Biochemist: What surface does this nanobody cover on its target, a DUF771 domain-containing protein?

The target sequence is: MARGDFFLDKKEICNKLCISPEFFDLHFKKDPRLRVIEVKRKRKSWWETEKAKSVLTEIMYELSE

The starting binder is: EVQLVESGGGVVQPGGSLRLSCAASGFSISLYVMYWYRQAAGIERELIASISRSGRTYYVDSVKGRFTISRDNSENTMYLQMNSLRAEDTGLYYCAAYQNSRYSIREYWGQGTLVTVSS

Backbone model:
Amino acid sequence: MARGDFFLDKKEICNKLCISPEFFDLHFKKDPRLRVIEVKRKRKSWWETEKAKSVLTEIMYELSE
Amino acid sequence: EVQLVESGGGVVQPGGSLRLSCAASGFSISLYVMYWYRQAAGIERELIASISRSGRTYYVDSVKGRFTISRDNSENTMYLQMNSLRAEDTGLYYCAAYQNSRYSIREYWGQGTLVTVSS
Repeated sequence: MARGDFFLDKKEICNKLCISPEFFDLHFKKDPRLRVIEVKRKRKSWWETEKAKSVLTEIMYELSE
Repeated sequence: EVQLVESGGGVVQPGGSLRLSCAASGFSISLYVMYWYRQAAGIERELIASISRSGRTYYVDSVKGRFTISRDNSENTMYLQMNSLRAEDTGLYYCAAYQNSRYSIREYWGQGTLVTVSS
């Protein structure tokens, strides 16, 4: 089972999108579409991979205009 | 002046239908992701549906198959068709507009429209 097959953490999202953690915090972290699929445990967040891919892709397209 | 105004709320029996509208003025919704939230008494506002600038939709599990979000950029209006309404759908329904660009982040909210599902 490869890292990120079922769930992504912030580090893996940043790696897959080629963005900095600061860019993620500014433009992704608070987006309601990403927040609603966020799974929190203690002080760490995960996002289910297939749901997250769709949301992350849409946010990236919106930022590119 | 920027404004979002919800309408279409009311009292309906369980199993009934309502259509909510969210009319925007002072800005074009074509540049925004549009959202519907609801707030039941005593709990925090929760996202229930969204529609992207390209028309891609999202629904929380509790409303999937019953609610349909849509947008008409030419009328600068977003809609929520609510079918098979249940008592737990009772609450204040808000529309919101969100823009996330490399130059700005903007968020606007309406004042809400009340939906009551009761027999």

Structural biologist: A mostly helical patch mixing charged and hydrophobic side chains. All structures and outcomes here are computed, not measured, and real binding may differ. Numbering runs sequentially along each chain, without an antibody scheme.

Biochemist: Call the best design so far the baseline. How does Ser101 to Thr, in the binder's CDR3 loop, stack up against it?

Structural biologist: The starting binder has no reliable pose, so its contacts are unknown. This variant is predicted to be roughly level, and the extra methyl group leaves the pose unsettled.

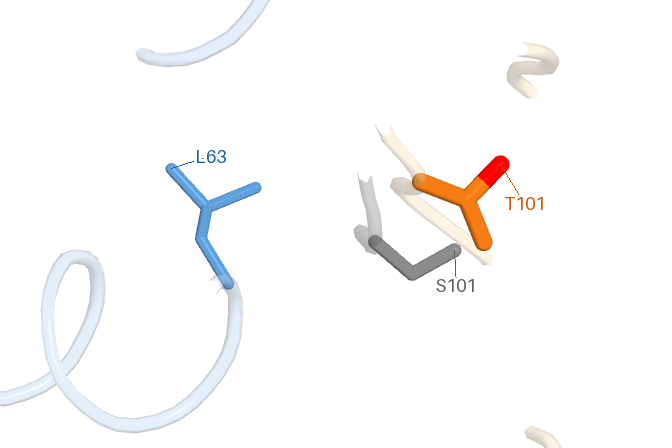
Ser101 to Thr near target Leu63, with the old side chain gray, the new one orange and target residues blue. Dashes in these pictures mark polar contacts in a single prediction; the text follows the consensus of the predictions, so the two can differ.

Biochemist: Is binding better after Ser52 to Arg, in CDR2?

Structural biologist: No, it's predicted to be worse. Arginine adds bulk and charge, but without a dependable pose the cause is unclear.

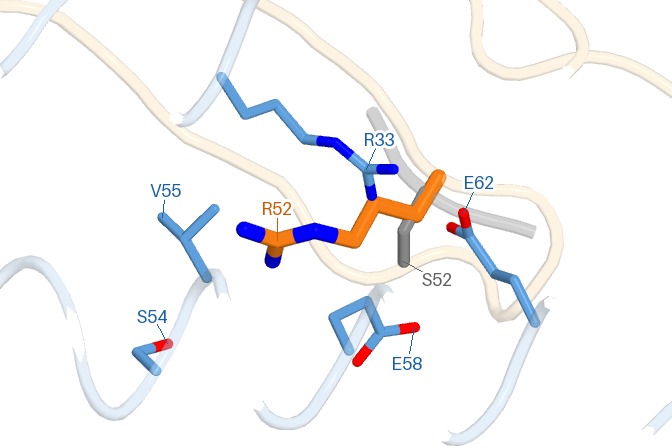
Ser52 to Arg, with target Arg33, Ser54, Val55, Glu58 and Glu62.

Biochemist: How does Ser101 to Gly fare?

Structural biologist: About equally, in the prediction. Removing the side chain doesn't settle the pose either.

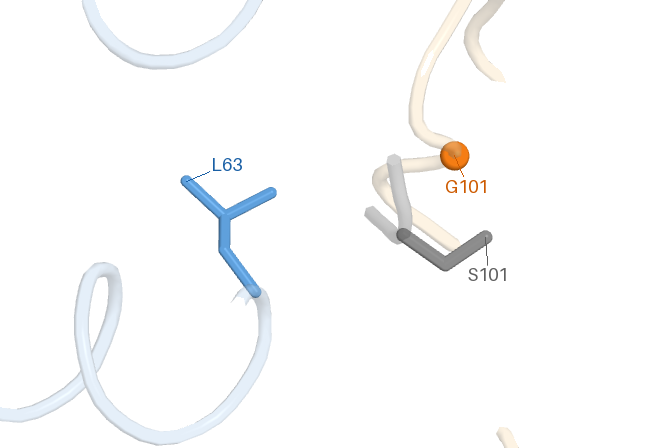
Ser101 to Gly, with target Leu63.

Biochemist: Does binding rise with Ser50 to Arg and Arg56 to Phe in CDR2, plus Ser101 to Thr?

Structural biologist: No, predicted binding falls. The placement remains uncertain, and no single substitution can be blamed.

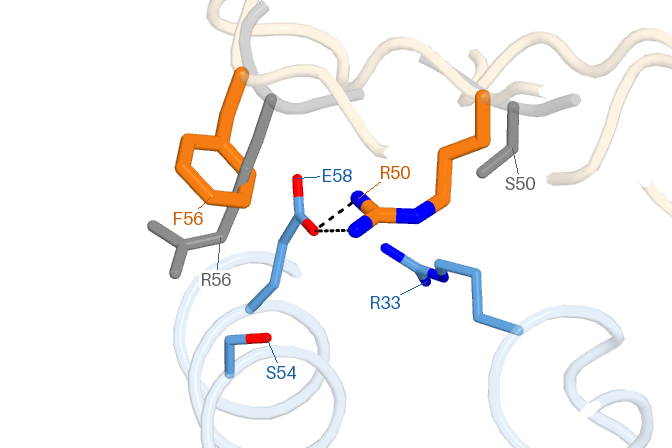
Ser50 to Arg and Arg56 to Phe, with target Arg33, Ser54 and Glu58.

Biochemist: Does Arg56 to Leu make a better binder?

Structural biologist: No, the two are computed to be on par. Trading charge for a hydrophobic side chain gives no trustworthy pose, and the start remains the baseline.

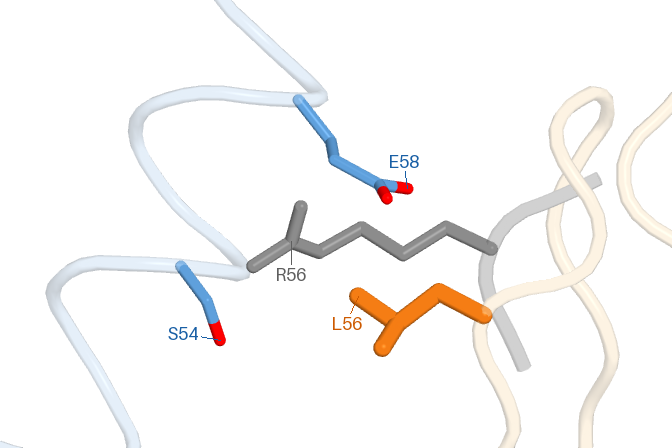
Arg56 to Leu, with target Ser54 and Glu58.

Biochemist: Where does a variant stand with Ser54 to Val in CDR2, plus Gln99 to Arg and Ser101 to Thr in CDR3?

Structural biologist: Far ahead in predicted binding, so it becomes the baseline. The binder now has a defined pose. Its Val54 grazes target Glu58, its Thr101 brushes target His27 and Leu63, and its Arg99 makes no lasting contact. Such light contacts don't explain the gain. Thr101 alone makes little difference, which suggests that one or both of the others are needed.

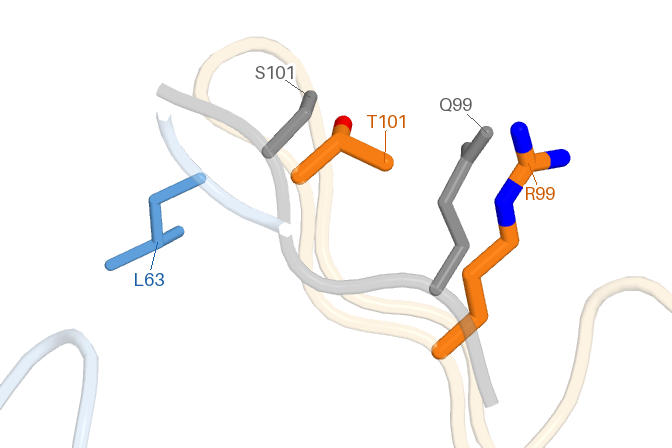
Ser101 to Thr and Gln99 to Arg, with target Leu63.

Biochemist: Is binding better after Arg56 to Tyr and Tyr58 to Ile in CDR2, with Arg102 to Phe in CDR3?

Structural biologist: In the baseline, Arg56 hydrogen-bonds to target Ser54 and forms a salt bridge with target Glu58. Tyr58 lies against the target's Arg33, Val36, Ile37 and Val55 and hydrogen-bonds to its Glu58. Arg102 skims target His27, Leu63 and Glu65.

Predicted binding is worse. Tyr56 rests on target Glu58 and Phe102 on target Phe23, but Ile58 keeps only target Arg33 and Val36. Binder Arg53 also loses its salt bridge to target Glu62. Losing the ring and hydroxyl at 58 is a plausible cause, though it isn't isolated.

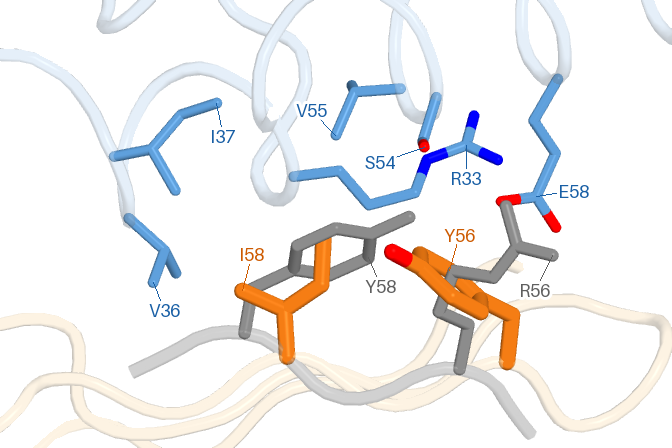
Tyr58 to Ile and Arg56 to Tyr, with target Arg33, Val36, Ile37, Ser54, Val55 and Glu58.

Biochemist: How does Tyr58 to Trp fare alongside Tyr98 to Trp and Asn100 to Thr in CDR3?

Structural biologist: Tyr58 has those same broad contacts, Tyr98 sits against target Asp31 and Pro32, and Asn100 hydrogen-bonds to the backbone and side chain of target His27. The variant fares worse in the prediction, and its pose shifts. Trp58 keeps only target Val36, Trp98 adds target Lys30, and Thr100 merely brushes target Leu26, His27 and Leu63. The larger rings may not fit the original arrangement, but the lost hydrogen bonds could matter too.

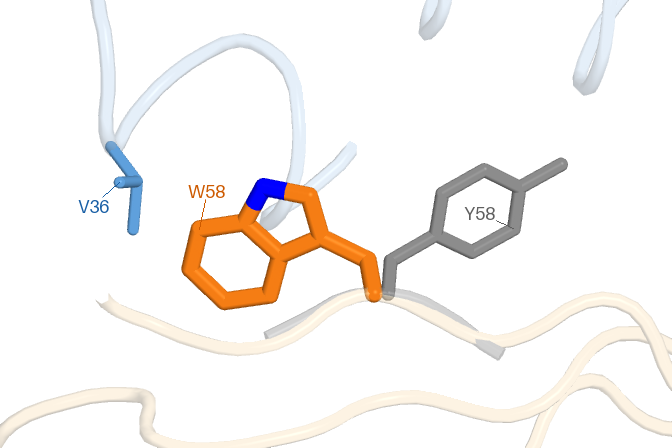
Tyr58 to Trp, with target Val36 and the old binder laid onto the new pose.

Biochemist: Does binding rise after Tyr35 to Phe, in CDR1?

Structural biologist: Tyr35 rests on target Pro32. Without its hydroxyl, modelled binding falls. Phe35 touches target Pro32 and Arg33, but binder Val33 and Ser50 come away from that proline, and framework Leu47 leaves target Arg35. The hydroxyl may help keep this face of the binder seated.

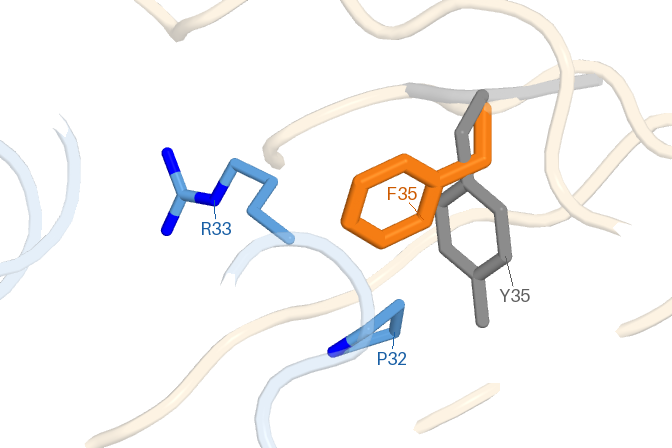
Tyr35 to Phe, with target Pro32 and Arg33 and the old binder laid onto the new pose.

Biochemist: Is the Arg56 to Ile version a better binder?

Structural biologist: Arg56 holds that hydrogen bond to target Ser54 and salt bridge to target Glu58. Yes, the variant is predicted to be better, and it becomes the baseline. Ile56 only grazes target Glu58, binder Ser50 gains contact with target Arg33, and binder Arg53 loses its bridge to target Glu62. The contacts don't readily explain the gain, although exposed salt bridges often contribute little because water competes for both charges.

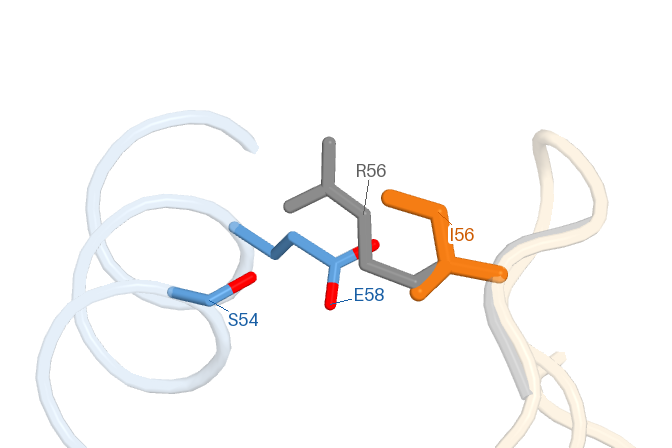
Arg56 to Ile, with target Ser54 and Glu58.

Biochemist: How does Tyr98 to Lys stack up?

Structural biologist: In this baseline, Tyr98 lies along target Lys30, Asp31 and Pro32. The variant is predicted to be far behind. Lys98 reaches only the proline, which binder Val33 and Ser50 no longer touch. A flexible, charged chain probably can't replace the ring's flat packing surface.

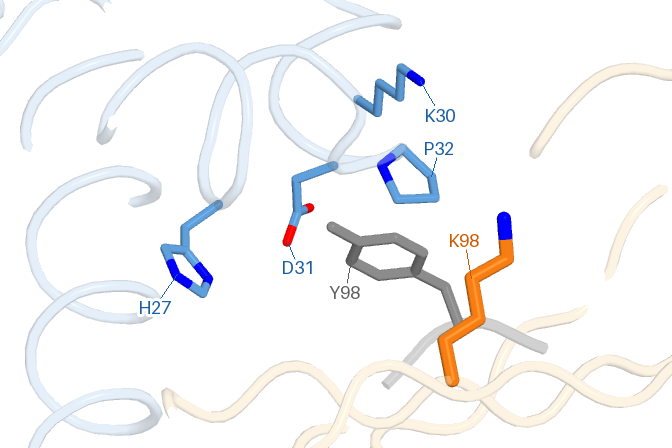
Tyr98 to Lys, with target His27, Lys30, Asp31 and Pro32.

Biochemist: Is binding better after Ser52 to Asp, or not?

Structural biologist: Ser52 hydrogen-bonds to target Glu58. With aspartate, computed binding is far worse. Asp52 gains a salt bridge to target Arg33 but puts a negative charge beside target Glu58, and binder Tyr58 loses its hold on that glutamate and on target Ile37. Repulsion and lost hydrogen bonds likely outweigh the new pairing.

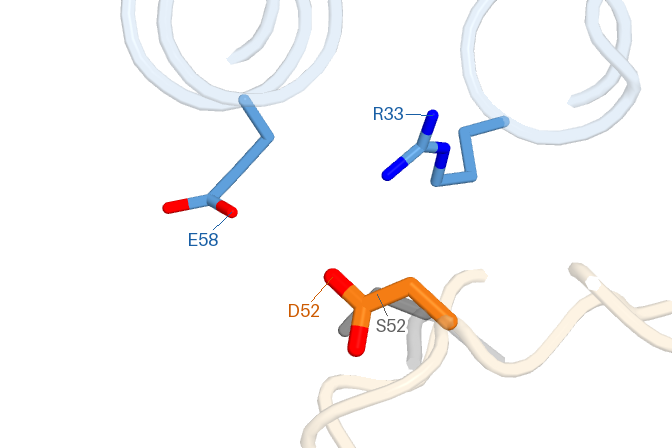
Ser52 to Asp, with target Arg33 and Glu58.

Biochemist: And how does Ser52 to Lys fare?

Structural biologist: It replaces the same hydroxyl beside target Glu58, and is predicted to fare far worse. No reliable pose remains, despite the complementary charge. Since arginine, aspartate and lysine all lose here, the position seems to need something small and neutral.

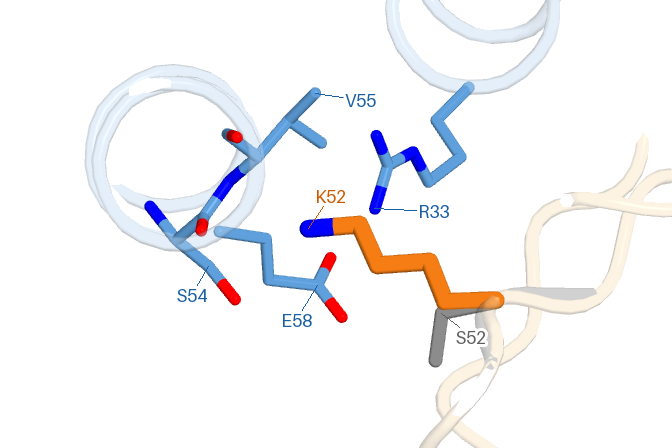
Ser52 to Lys laid onto the earlier pose, with target Arg33, Ser54, Val55 and Glu58.

Biochemist: Does binding rise with Val33 to Leu and Tyr35 to Val in CDR1, plus Ser50 to Asp?

Structural biologist: All three original residues touch target Pro32, with Ser50 hydrogen-bonding to its backbone. Val33 and Ser50 also meet target Arg33. Predicted binding falls. Leu33 and Val35 keep their partners, but Asp50 only skims target Arg33, and binder Tyr58 loses target Arg33 and Val55. The fit around the proline probably loosens, though the substitutions can't be separated.

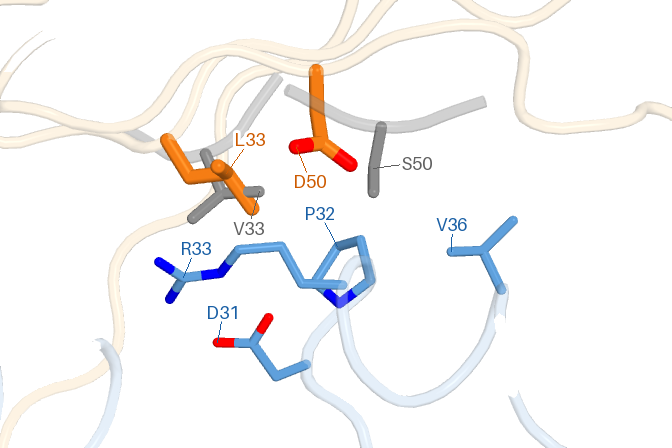
Val33 to Leu and Ser50 to Asp, with target Asp31, Pro32, Arg33 and Val36.

Biochemist: Does Thr57 to Ala, in CDR2, make a better binder?

Structural biologist: Thr57 has no persistent contact with the target. Yes, the variant is expected to bind better, and it becomes the baseline. Ala57 has no such contact either, so any benefit is presumably indirect, perhaps through the loop's shape.

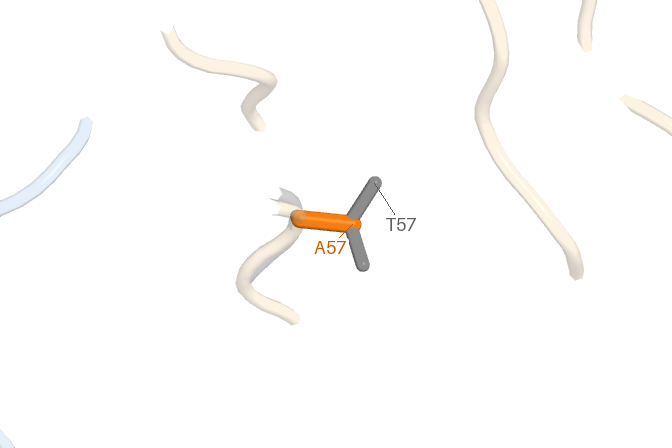
Thr57 to Ala, with no target residue close enough to draw.

Biochemist: Where does Arg102 to Glu stand?

Structural biologist: Arg102 lightly touches target His27 and Leu63. The variant falls behind in predicted binding. Glu102 brushes the same residues, while binder Asn100 moves its backbone-directed hydrogen bond from target His27 to Leu26. The acidic stretch around target Glu62 and Glu65 may disfavor another negative charge.

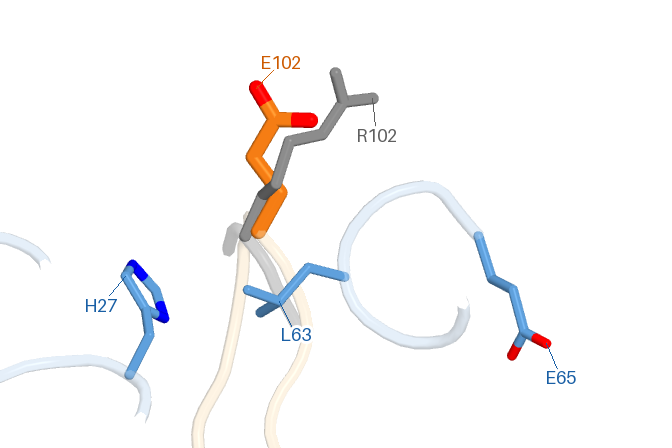
Arg102 to Glu, with target His27, Leu63 and Glu65.

Biochemist: Is binding better after Asn100 to Ser?

Structural biologist: Asn100 leans on target His27 and hydrogen-bonds to its backbone and side chain. Predicted binding is essentially unchanged, so the baseline keeps asparagine. Ser100 retains just the bond to the histidine side chain, which may be enough.

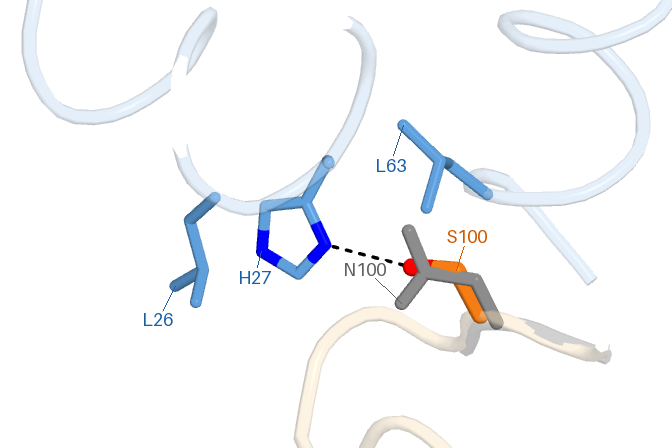
Asn100 to Ser, with target Leu26, His27 and Leu63.

Biochemist: How does Tyr98 to Pro fare?

Structural biologist: Here Tyr98 covers target Asp31 and Pro32. The variant fares far worse in the prediction and can't be placed reliably. Proline removes the aromatic surface and restricts the backbone, possibly distorting CDR3.

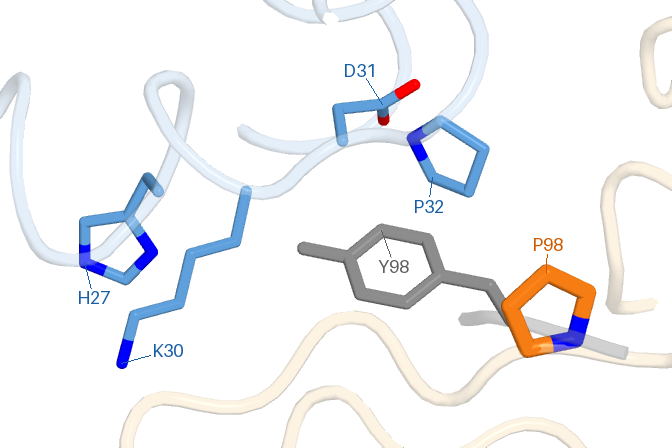
Tyr98 to Pro, with target His27, Lys30, Asp31 and Pro32.

Biochemist: Does binding rise after Tyr98 to Phe?

Structural biologist: That takes only the hydroxyl from the ring on target Asp31 and Pro32. No, modelled binding falls. Phe98 keeps both contacts and adds target Lys30, so packing doesn't explain the drop. The loss is milder than with lysine or proline, suggesting that ring and hydroxyl both contribute.

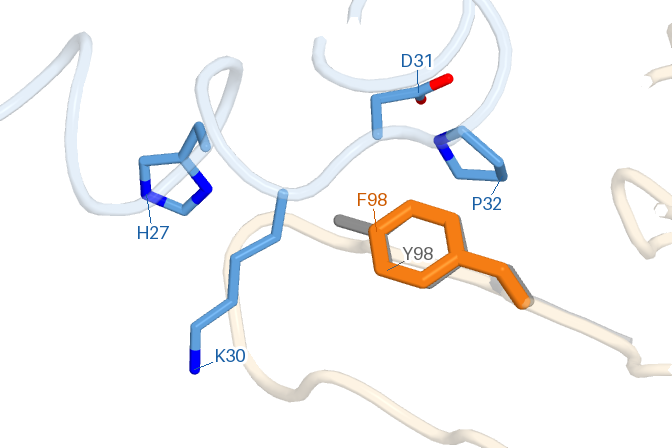
Tyr98 to Phe, with target His27, Lys30, Asp31 and Pro32.

Biochemist: Which design ranks highest overall?

Structural biologist: The one carrying Ser54 to Val, Arg56 to Ile, Thr57 to Ala, Gln99 to Arg and Ser101 to Thr. It is predicted to bind far better than the start, with a confidently modelled interface.

Its sequence is: EVQLVESGGGVVQPGGSLRLSCAASGFSISLYVMYWYRQAAGIERELIASISRVGIAYYVDSVKGRFTISRDNSENTMYLQMNSLRAEDTGLYYCAAYRNTRYSIREYWGQGTLVTVSS

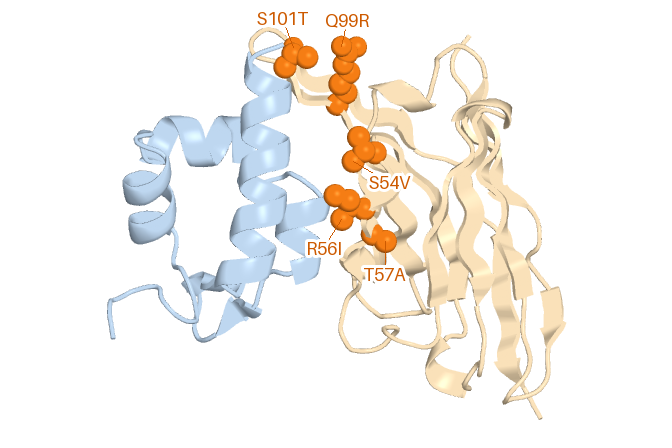
The final complex, with the target pale blue, the binder pale orange and side chains that differ from the start as orange spheres.

Biochemist: So what does this target want from a binder?

Structural biologist: The predictions favor close packing around target Pro32, supplied by binder Val33, Tyr35, Leu47, Ser50 and Tyr98, with tyrosine preferred over phenylalanine at both aromatic positions. Binder Tyr58 spans target Arg33, Val36, Ile37 and Val55, and joins the binder's small, neutral Ser52 in hydrogen-bonding to target Glu58. A compact polar residue at binder position 100, asparagine or serine, serves target His27, while binder Arg53 pairs with target Glu65.

Elsewhere on the binder, they favor isoleucine at 56, alanine at 57, and Val54, Arg99 and Thr101 as a set, although these make little direct contact. They disfavor glutamate at 102 and, most strongly, larger charged side chains at 52 or loss of the aromatic ring at 98.